Biochemist: The target is a TetR family transcriptional regulator from the Terrabacteria group, possibly a single domain of it.

Target sequence: MTHPADDDEAATPRRGGYRKGAERRTQILDEMIRIIADQGVDASSLRSVAEALGITHAALRHYFPSRDELLLAVYREHEVREQGAPDRMKSAIGDMRESASRNRAVPGLVQLYTTLAADAVQEGHPTTRAFMRERFTRLRADLATLIEADQAAGRIRADLDPVDLASLSIAASDGLQVQWLLDPDAVDGERVLRLLEQIVPPAS

Starting minibinder sequence: SSPPVDRAYLRFFRAALASHDDLLRLRRDEGMSAEEAEARLREHLRVIGVSAVPESFSEEERREFEERMAALFEVLARKLQ

In silico complex, binder last:
């Protein structure tokens, strides 16, 4: 007996079904995650997901009006799990290094992030641009606060601007991910970020 | 720094930041005074700190954690002004 991919089968979501609507949204998200993991971001499309689930493109767009919104939903799912990950923090930069290491283990995640960042600076991606701008603003602020606390505790040299160091650290992490995507054997992003960790303590 | 303290501090930091964000919102949106916000921050961080410290911490580990908690409080309290 063949098992259909979806119990709801319907080409269009039924009105009034809150539980069924939430389940359908999750099915669409899971299928996009699977496509990205197996085939990469380039292979992902609203049409690919709709075909895999046996629903219409219009039915899918009810839940995710654009590919950008679906990609962002996939990325948000991974980012939520990252925020709940076991602690690995040794310093402000160490937290970023540990996060980068975990992200490389998730199929397609680094490529997805790089794609979203590149799209965010292009015309035609206003939702992605807004998301990435807000994310960078929050990440800079949070990392700068952590650096400020480490400076106050004498763990990071006090003569560095904490916002500038936060920006530099984020830029280094992001740039190393791009280099790793292009040539995984040529770049050890963890070792390079560890260099940054080594130069920020007060001189001994 | 010791790795167990670093791990406890990160959990503490994330919870402290969430509490701080809530207080900033109350200051902005509901007119909470800086003095009241600071008093609430102090109590929130005390509670979070108690739950973040494993029973297995040595006295040295507890001292290191408490120093970092105090430094974070000073930074966050200034931001409530």
């Amino acid at each position: 007996m063949t098992h259909p991919a979806d119990d709801d089968e319907a080409a269009t979501p039924r009105r009034g079904g809150y539980r069924k609507g939430a389940e359908r949204r999750t099915q669409i998200l899971d299928e996009m995650i699977r496509i990205i993991a197996d085939q990469g971001v380039d292979a992902s499309s609203l049409r690919s997901v709709a075909e895999a689930l046996g629903i219409t493109h219009a039915a899918l767009r009810h839940y995710f009006p654009s590919r950008d919104e679906l990609l962002l939903a996939v990325y948000r799912e991974h980012e939520v799990r990252e925020q709940g990950a076991p602690d690995r923090m040794k310093s402000a930069i160490g937290d970023m290094r540990e996060s980068a290491s975990r992200n490389r283990a998730v199929p397609g995640l680094v490529q997805l992030y790089t794609t979203l960042a590149a799209d965010a600076v292009q015309e035609g991606h206003p939702t992605t641009r807004a998301f990435m701008r807000e994310r960078f603003t929050r990440l800079r602020a949070d990392l700068a606060t952590l650096i400020e606390a480490d400076q106050a505790a004498g763990r990071i040299r006090a003569d560095l601007d904490p916002v500038d160091l936060a920006s530099l650290s984020i830029a280094a992490s992001d740039g190393l991910q791009v280099q790793w995507l292009l040539d995984p054997d040529a770049v050890d992003g963890e070792r390079v970020l560890r260099l940054l960790e080594q130069i920020v303590p007060p001189a001994s | 720094s010791s790795p167990p303290v670093d791990r406890a501090y990160l959990r503490f930091f994330r919870a402290a930041l969430a509490s701080h964000d809530d207080l900033l919102r109350l200051r902005r949106d509901e007119g909470m005074s800086a003095e009241e916000a600071e008093a609430r921050l102090r109590e929130h961080l005390r509670v979070i700190g108690v739950s973040a410290v494993p029973e297995s911490f040595s006295e040295e580990e507890r001292r290191e954690f408490e120093e970092r908690m105090a430094a974070l409080f000073e930074v966050l309290a200034r931001k409530l002004q």

Structural biologist: Every structure here, and every gain, loss or lack of change, is computed rather than measured.

Biochemist: What happens when the binder changes leucine 10 to phenylalanine and aspartate 21 to alanine?

Structural biologist: It is predicted to bind worse. Both positions lie in helix 1. Leu10 rests against the target's Asp87 and Met89, whereas the larger ring meets Arg88, Met89 and Asp95. Alanine gives up the salt bridge to target Arg138, and binder Arg14 ends up near the like charge of target Arg88. Either electrostatic change could be costly. The starting sequence remains our working design.

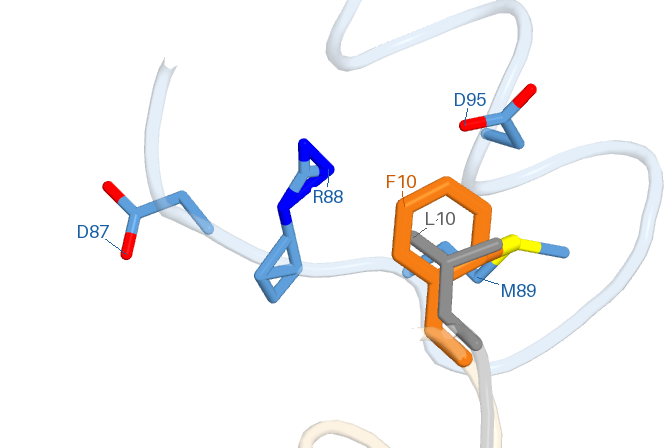
Leucine 10 to phenylalanine, with the old side chain gray, the new one orange, and target Asp87, Arg88, Met89 and Asp95 blue. Here and below, any dashes link polar atoms that lie close in one sampled model; the description keeps to bonds found in a majority of the models.

Biochemist: How about arginine 7 to histidine with arginine 68 to lysine?

Structural biologist: The calculation strongly disfavors that pair. Arg7 only grazes target Asp87, but Arg68, in helix 3, forms a salt bridge with target Asp150 and lies against target Arg155 despite their shared charge. The variant has no reliable modelled placement. Lysine keeps the charge, so arginine's flat guanidinium group may matter.

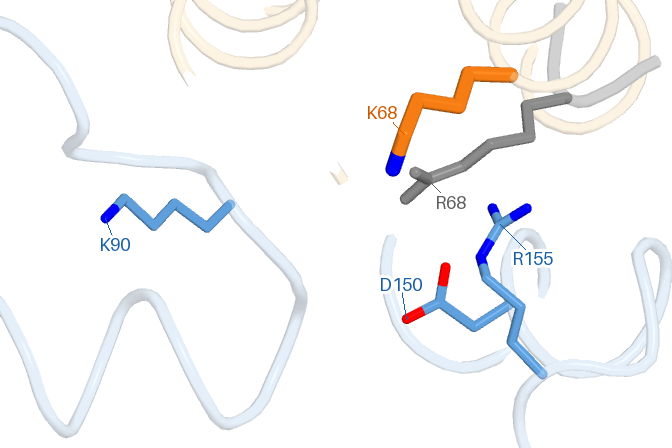
Arginine 68 to lysine, beside target Lys90, Asp150 and Arg155.

Biochemist: And aspartate 6 to glutamate with leucine 76 to tyrosine?

Structural biologist: Predicted binding is far worse. Asp6 pairs with the charge of target Arg155, and Leu76 lightly brushes target Thr145. Both replacements are larger and might fit poorly, but the complex is too uncertain to show new contacts.

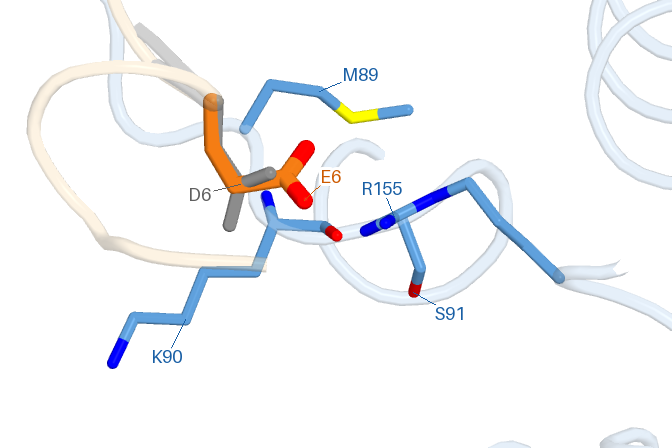
Aspartate 6 to glutamate, overlaid on the working design's pose near target Lys90 and Arg155.

Biochemist: What do aspartate 21 to serine and lysine 79 to serine do?

Structural biologist: Together they are heavily disfavored by the calculation. Lys79, in helix 3, normally leans on target Thr145 and bridges to Glu148, while binder Asp21 bridges to target Arg138. Short, neutral serines can form neither salt bridge, which may be why no convincing arrangement emerges.

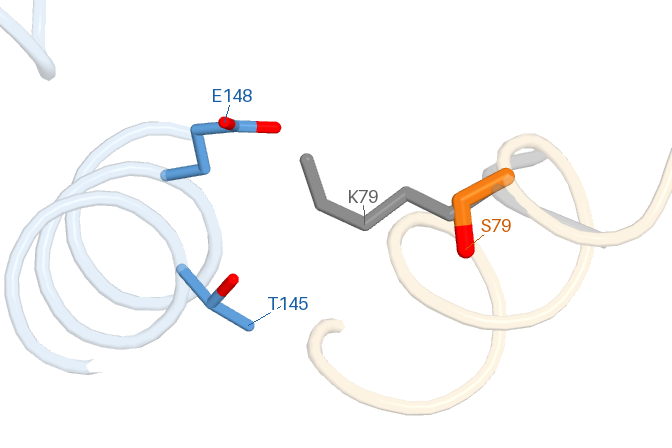
Lysine 79 to serine, overlaid on the working design's pose beside target Thr145 and Glu148.

Biochemist: Suppose the replacements are aspartate 21 to asparagine and glutamate 64 to arginine.

Structural biologist: That design is predicted to bind much worse. Glu64, in helix 3, makes a salt bridge with target Arg155, so arginine could turn attraction into repulsion. Asparagine also removes the charge facing target Arg138. This is inference, since the variant cannot be placed with confidence.

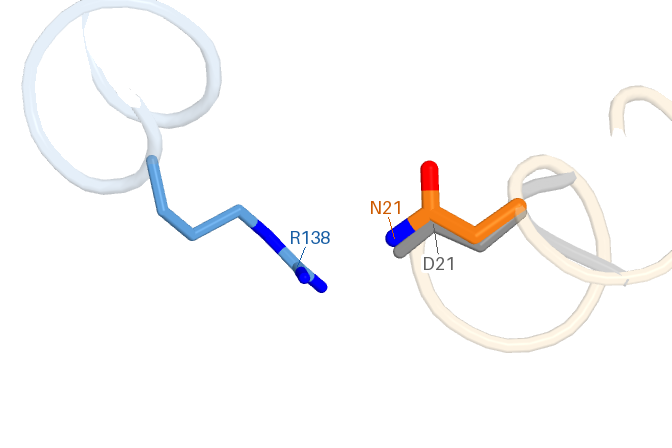
Aspartate 21 to asparagine, overlaid on the working design's pose next to target Arg138.

Biochemist: What about leucine 10 to valine and leucine 17 to tyrosine?

Structural biologist: The calculation disfavors them by a wide margin. Leu17, in helix 1, sits against target Asp142. Tyrosine might crowd that spot, and valine might fall short of target Asp87 and Met89, though there is no trustworthy model to check either idea.

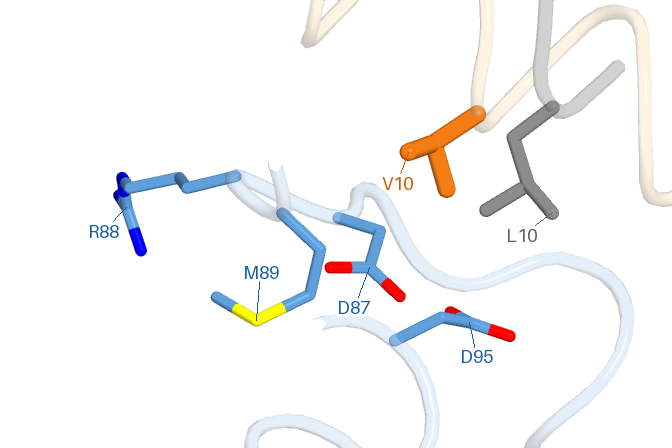
Leucine 10 to valine, with target Asp87, Arg88, Met89 and Asp95.

Biochemist: How does serine 1 to tyrosine fare with alanine 71 to arginine?

Structural biologist: Far worse, by prediction. Ser1, in the opening loop, hydrogen-bonds to target Arg155, and Ala71, in helix 3, nestles against target Ala152 and Ala153. The new geometry is unresolved, but such a close approach plausibly leaves little room for arginine.

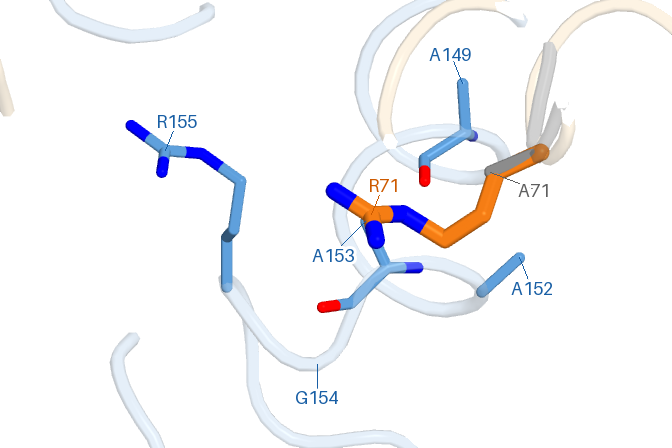
Alanine 71 to arginine, overlaid on the working design's pose by target Ala152, Ala153 and Arg155.

Biochemist: And arginine 11 to tyrosine with arginine 68 to glutamine?

Structural biologist: This design is sharply disfavored by the calculation. Arg11 has only a marginal contact with target Asp87, so I suspect the loss of binder Arg68's salt bridge to target Asp150. With paired replacements and no dependable pose, that remains a suspicion.

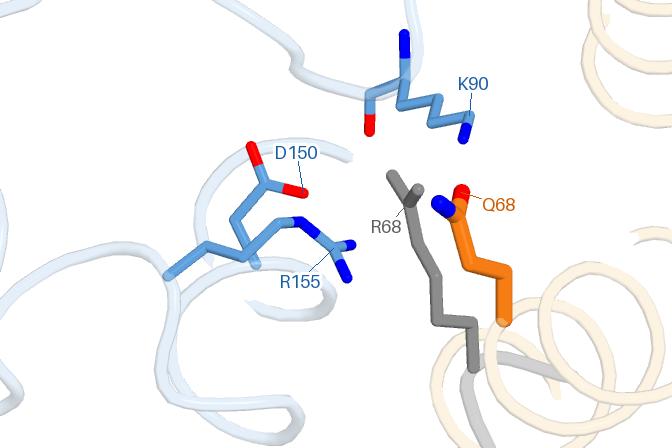
Arginine 68 to glutamine, near target Lys90, Asp150 and Arg155.

Biochemist: What follows from arginine 68 to tryptophan and valine 75 to proline?

Structural biologist: Binding is predicted to be much worse. Tryptophan cannot balance the charge of target Asp150. Val75 rests on target Glu148, and proline, lacking a backbone amide hydrogen, could distort helix 3 there. The model does not settle on a binding mode.

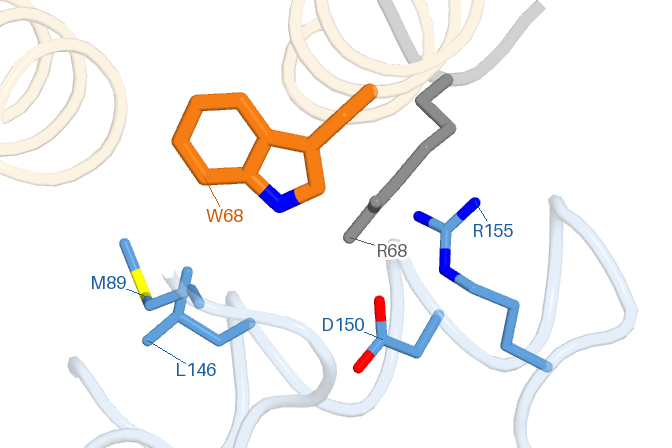
Arginine 68 to tryptophan, among target Met89, Leu146, Asp150 and Arg155.

Biochemist: How about arginine 7 to leucine with arginine 68 to proline?

Structural biologist: The calculation strongly disfavors it. Arg7's contact with target Asp87 is faint, whereas proline removes the side chain that engages target Asp150 and Arg155 and may bend the helix too. No new contacts can be assigned reliably.

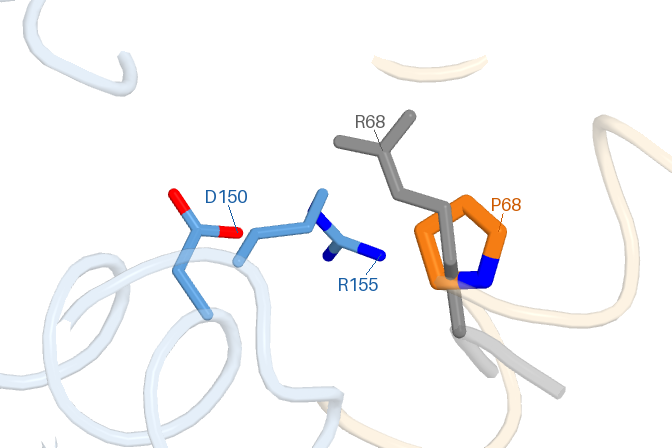
Arginine 68 to proline, opposite target Asp150 and Arg155.

Biochemist: What of aspartate 21 to lysine and arginine 68 to tyrosine?

Structural biologist: That pair is predicted to bind far worse. Lysine puts a positive charge where an acid faces target Arg138, and tyrosine removes the one facing target Asp150. Poorer charge matching is a likely cause, although the binder's position is uncertain.

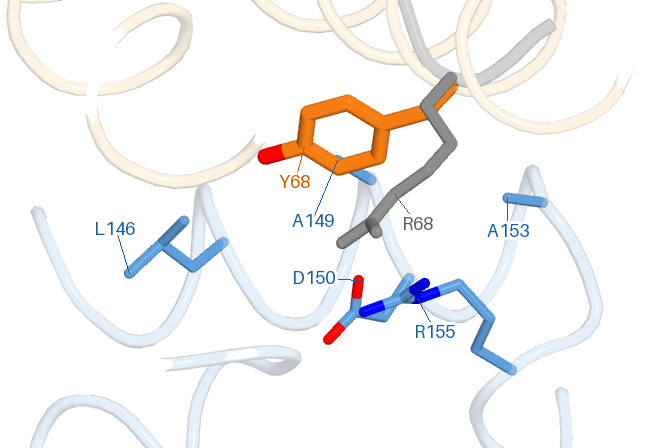
Arginine 68 to tyrosine, with target Leu146, Asp150 and Arg155.

Biochemist: And aspartate 6 to glutamine with leucine 10 to lysine?

Structural biologist: The calculation disfavors this design. Gln6 loses the bridge to target Arg155 and finds no stable partner. Lys10 trades packing on target Asp87 and Met89 for a salt bridge with Asp95, but comes near the target's positive Arg102. Binder Ala71 also loses touch with target Ala152. Apparently the new bridge does not cover these costs.

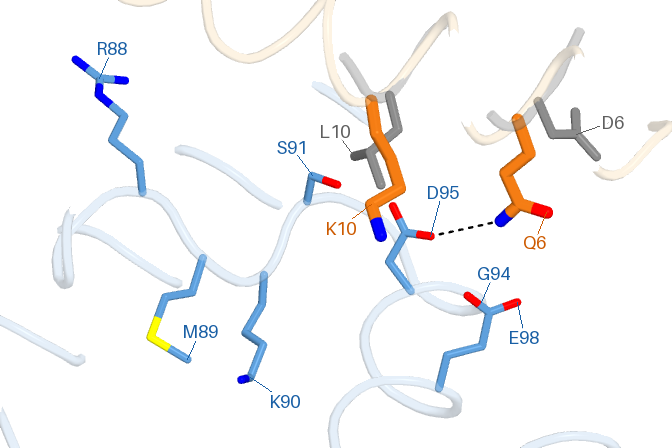
Leucine 10 to lysine and aspartate 6 to glutamine, near target Met89, Lys90 and Asp95.

Biochemist: What happens with arginine 68 to valine and lysine 79 to tyrosine?

Structural biologist: Predicted binding becomes much worse. Helix 3 gives up the positive charges that pair with target Asp150 and Glu148. No credible complex emerges, perhaps because neutral side chains complement this acidic stretch poorly.

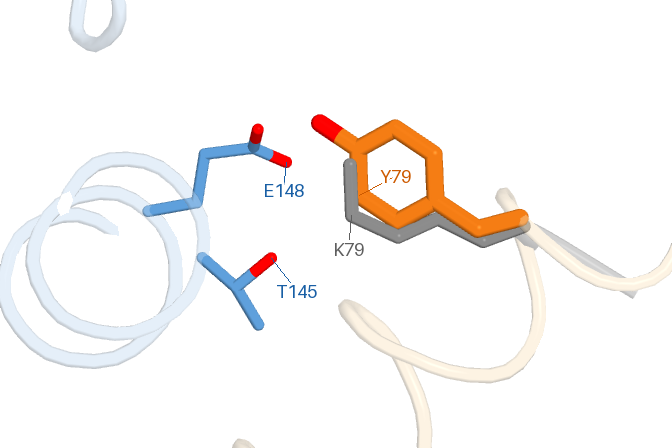
Lysine 79 to tyrosine, overlaid on the working design's pose against target Thr145 and Glu148.

Biochemist: How do arginine 7 to isoleucine and arginine 14 to glutamine compare?

Structural biologist: Predicted binding is essentially unchanged. In helix 1, Ile7 turns a glancing contact with target Asp87 into packing, while Gln14 drops a faint one with target Ala85. Binder Arg11 now reaches target Pro86. These seem to be tolerant edge positions. Neither replacement is kept, so the working design is still the starting sequence.

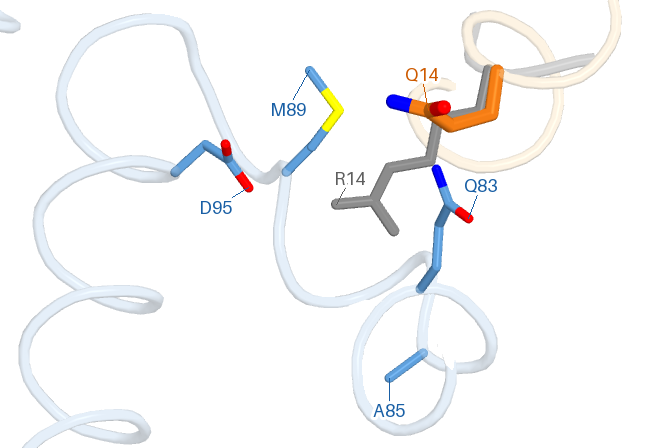
Arginine 14 to glutamine, with target Gln83, Ala85, Met89 and Asp95.

Biochemist: What about aspartate 21 to glutamate and glutamate 64 to tyrosine?

Structural biologist: They are strongly disfavored by the calculation. Tyrosine cannot keep the salt bridge to target Arg155, and glutamate preserves the charge facing target Arg138 but alters its reach. The model is too uncertain to say which matters more.

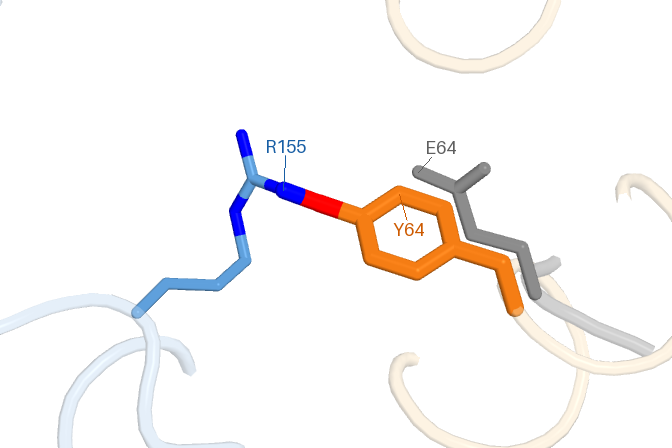
Glutamate 64 to tyrosine, beside target Arg155.

Biochemist: And leucine 10 to methionine with isoleucine 48 to leucine?

Structural biologist: This design is predicted to bind better. Met10 retains the contacts with target Asp87 and Met89 and adds Leu146. Its flexible, unbranched, nonpolar chain may fit where phenylalanine, valine and lysine do not. Position 48, in helix 2, has no lasting target contact before or after, though an indirect contribution is possible. Both replacements enter the working design.

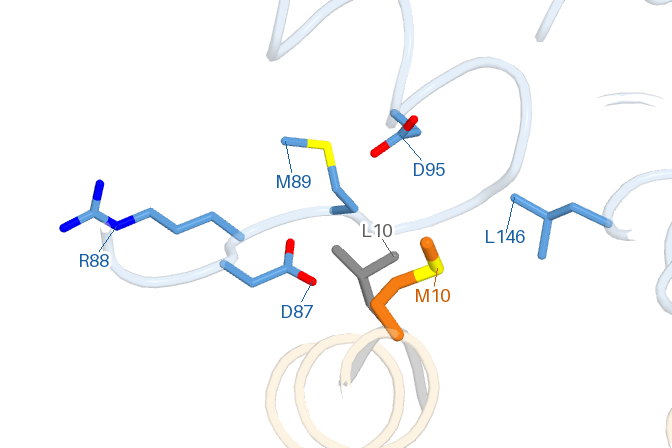
Leucine 10 to methionine, among target Asp87, Met89 and Leu146.

Biochemist: On that background, what do aspartate 6 to glutamine and arginine 11 to serine do?

Structural biologist: The calculation favors them, and both are carried forward. Asp6 here touches target Lys90 and bridges to Arg155; Gln6 instead lies against target Asp95 and hydrogen-bonds to it. Ser11 sheds a slight contact with target Asp87, and binder Val75 gains one with target Ala149. The same glutamine finds no partner alongside binder Lys10, which itself engages target Asp95, so its value may depend on its neighbours. Serine's share cannot be separated out.

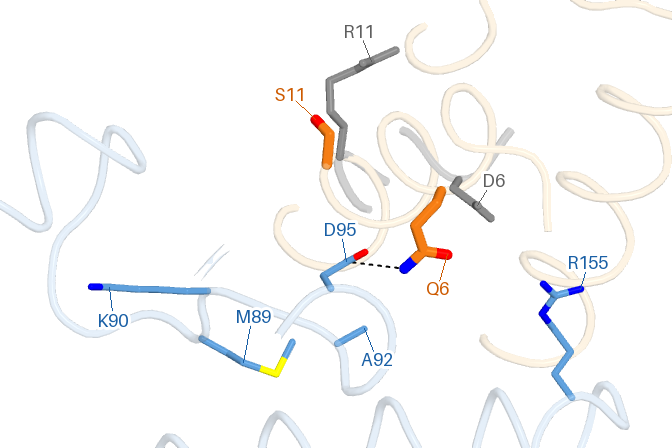
Aspartate 6 to glutamine and arginine 11 to serine, with target Lys90, Asp95 and Arg155.

Biochemist: How about serine 1 to aspartate with arginine 68 to glutamine?

Structural biologist: It is predicted to bind far worse than the working design, which stays as it is. Ser1 now only skims target Arg155, while Arg68 still bridges to target Asp150. The variant's placement is unreliable, but the result matches every other design that replaces Arg68.

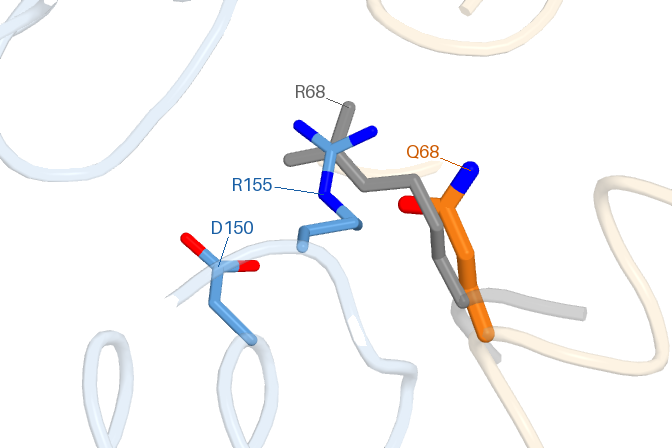
Arginine 68 to glutamine, facing target Asp150 and Arg155.

Biochemist: Which design comes out best overall?

Structural biologist: The one combining aspartate 6 to glutamine, leucine 10 to methionine, arginine 11 to serine and isoleucine 48 to leucine. It is predicted to bind far better than the start, with a confidently modelled interface.

Final sequence: SSPPVQRAYMSFFRAALASHDDLLRLRRDEGMSAEEAEARLREHLRVLGVSAVPESFSEEERREFEERMAALFEVLARKLQ

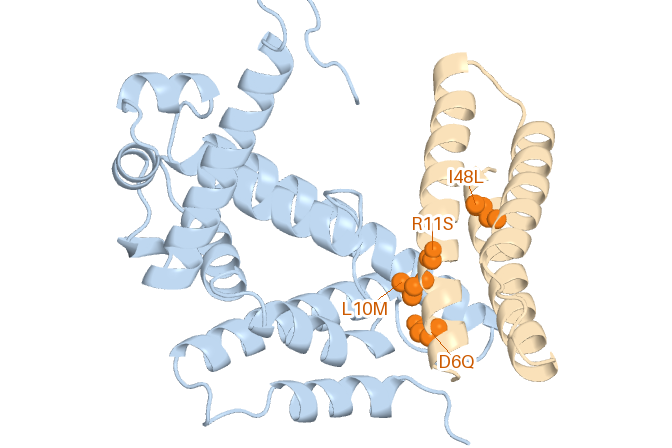
The whole final complex, with the target pale blue, the binder pale orange, and side chains that differ from the start as orange spheres.

Biochemist: So what does this target want from a binder?

Structural biologist: The predictions favor nonpolar packing from helices 1 and 3, supported by matched charges. On helix 3, they favor acidic Glu64 opposite target Arg155, arginine at 68 for target Asp150, and basic Lys79 for target Glu148. Between these, the binder's small Ala71 and aliphatic Leu72 and Val75 cover the target's Ala149, Ala152 and Ala153.

On helix 1, Tyr9, the flexible Met10 and Phe13 gather around target Leu146, Leu17 meets target Asp142, and a neutral amide at 6 hydrogen-bonds to target Asp95. Asp21 pairs with a target arginine, Arg138 initially and Arg88 in the final model. Binder positions 7, 11 and 14 appear more forgiving.

The calculation disfavors designs that replace Asp21, Glu64, Arg68 or Lys79, add bulk at 17 or 71, put phenylalanine, valine or lysine at 10, or introduce proline into helix 3. Because the replacements all come in pairs, each single-position preference is an inference, with keeping Arg68 the best supported.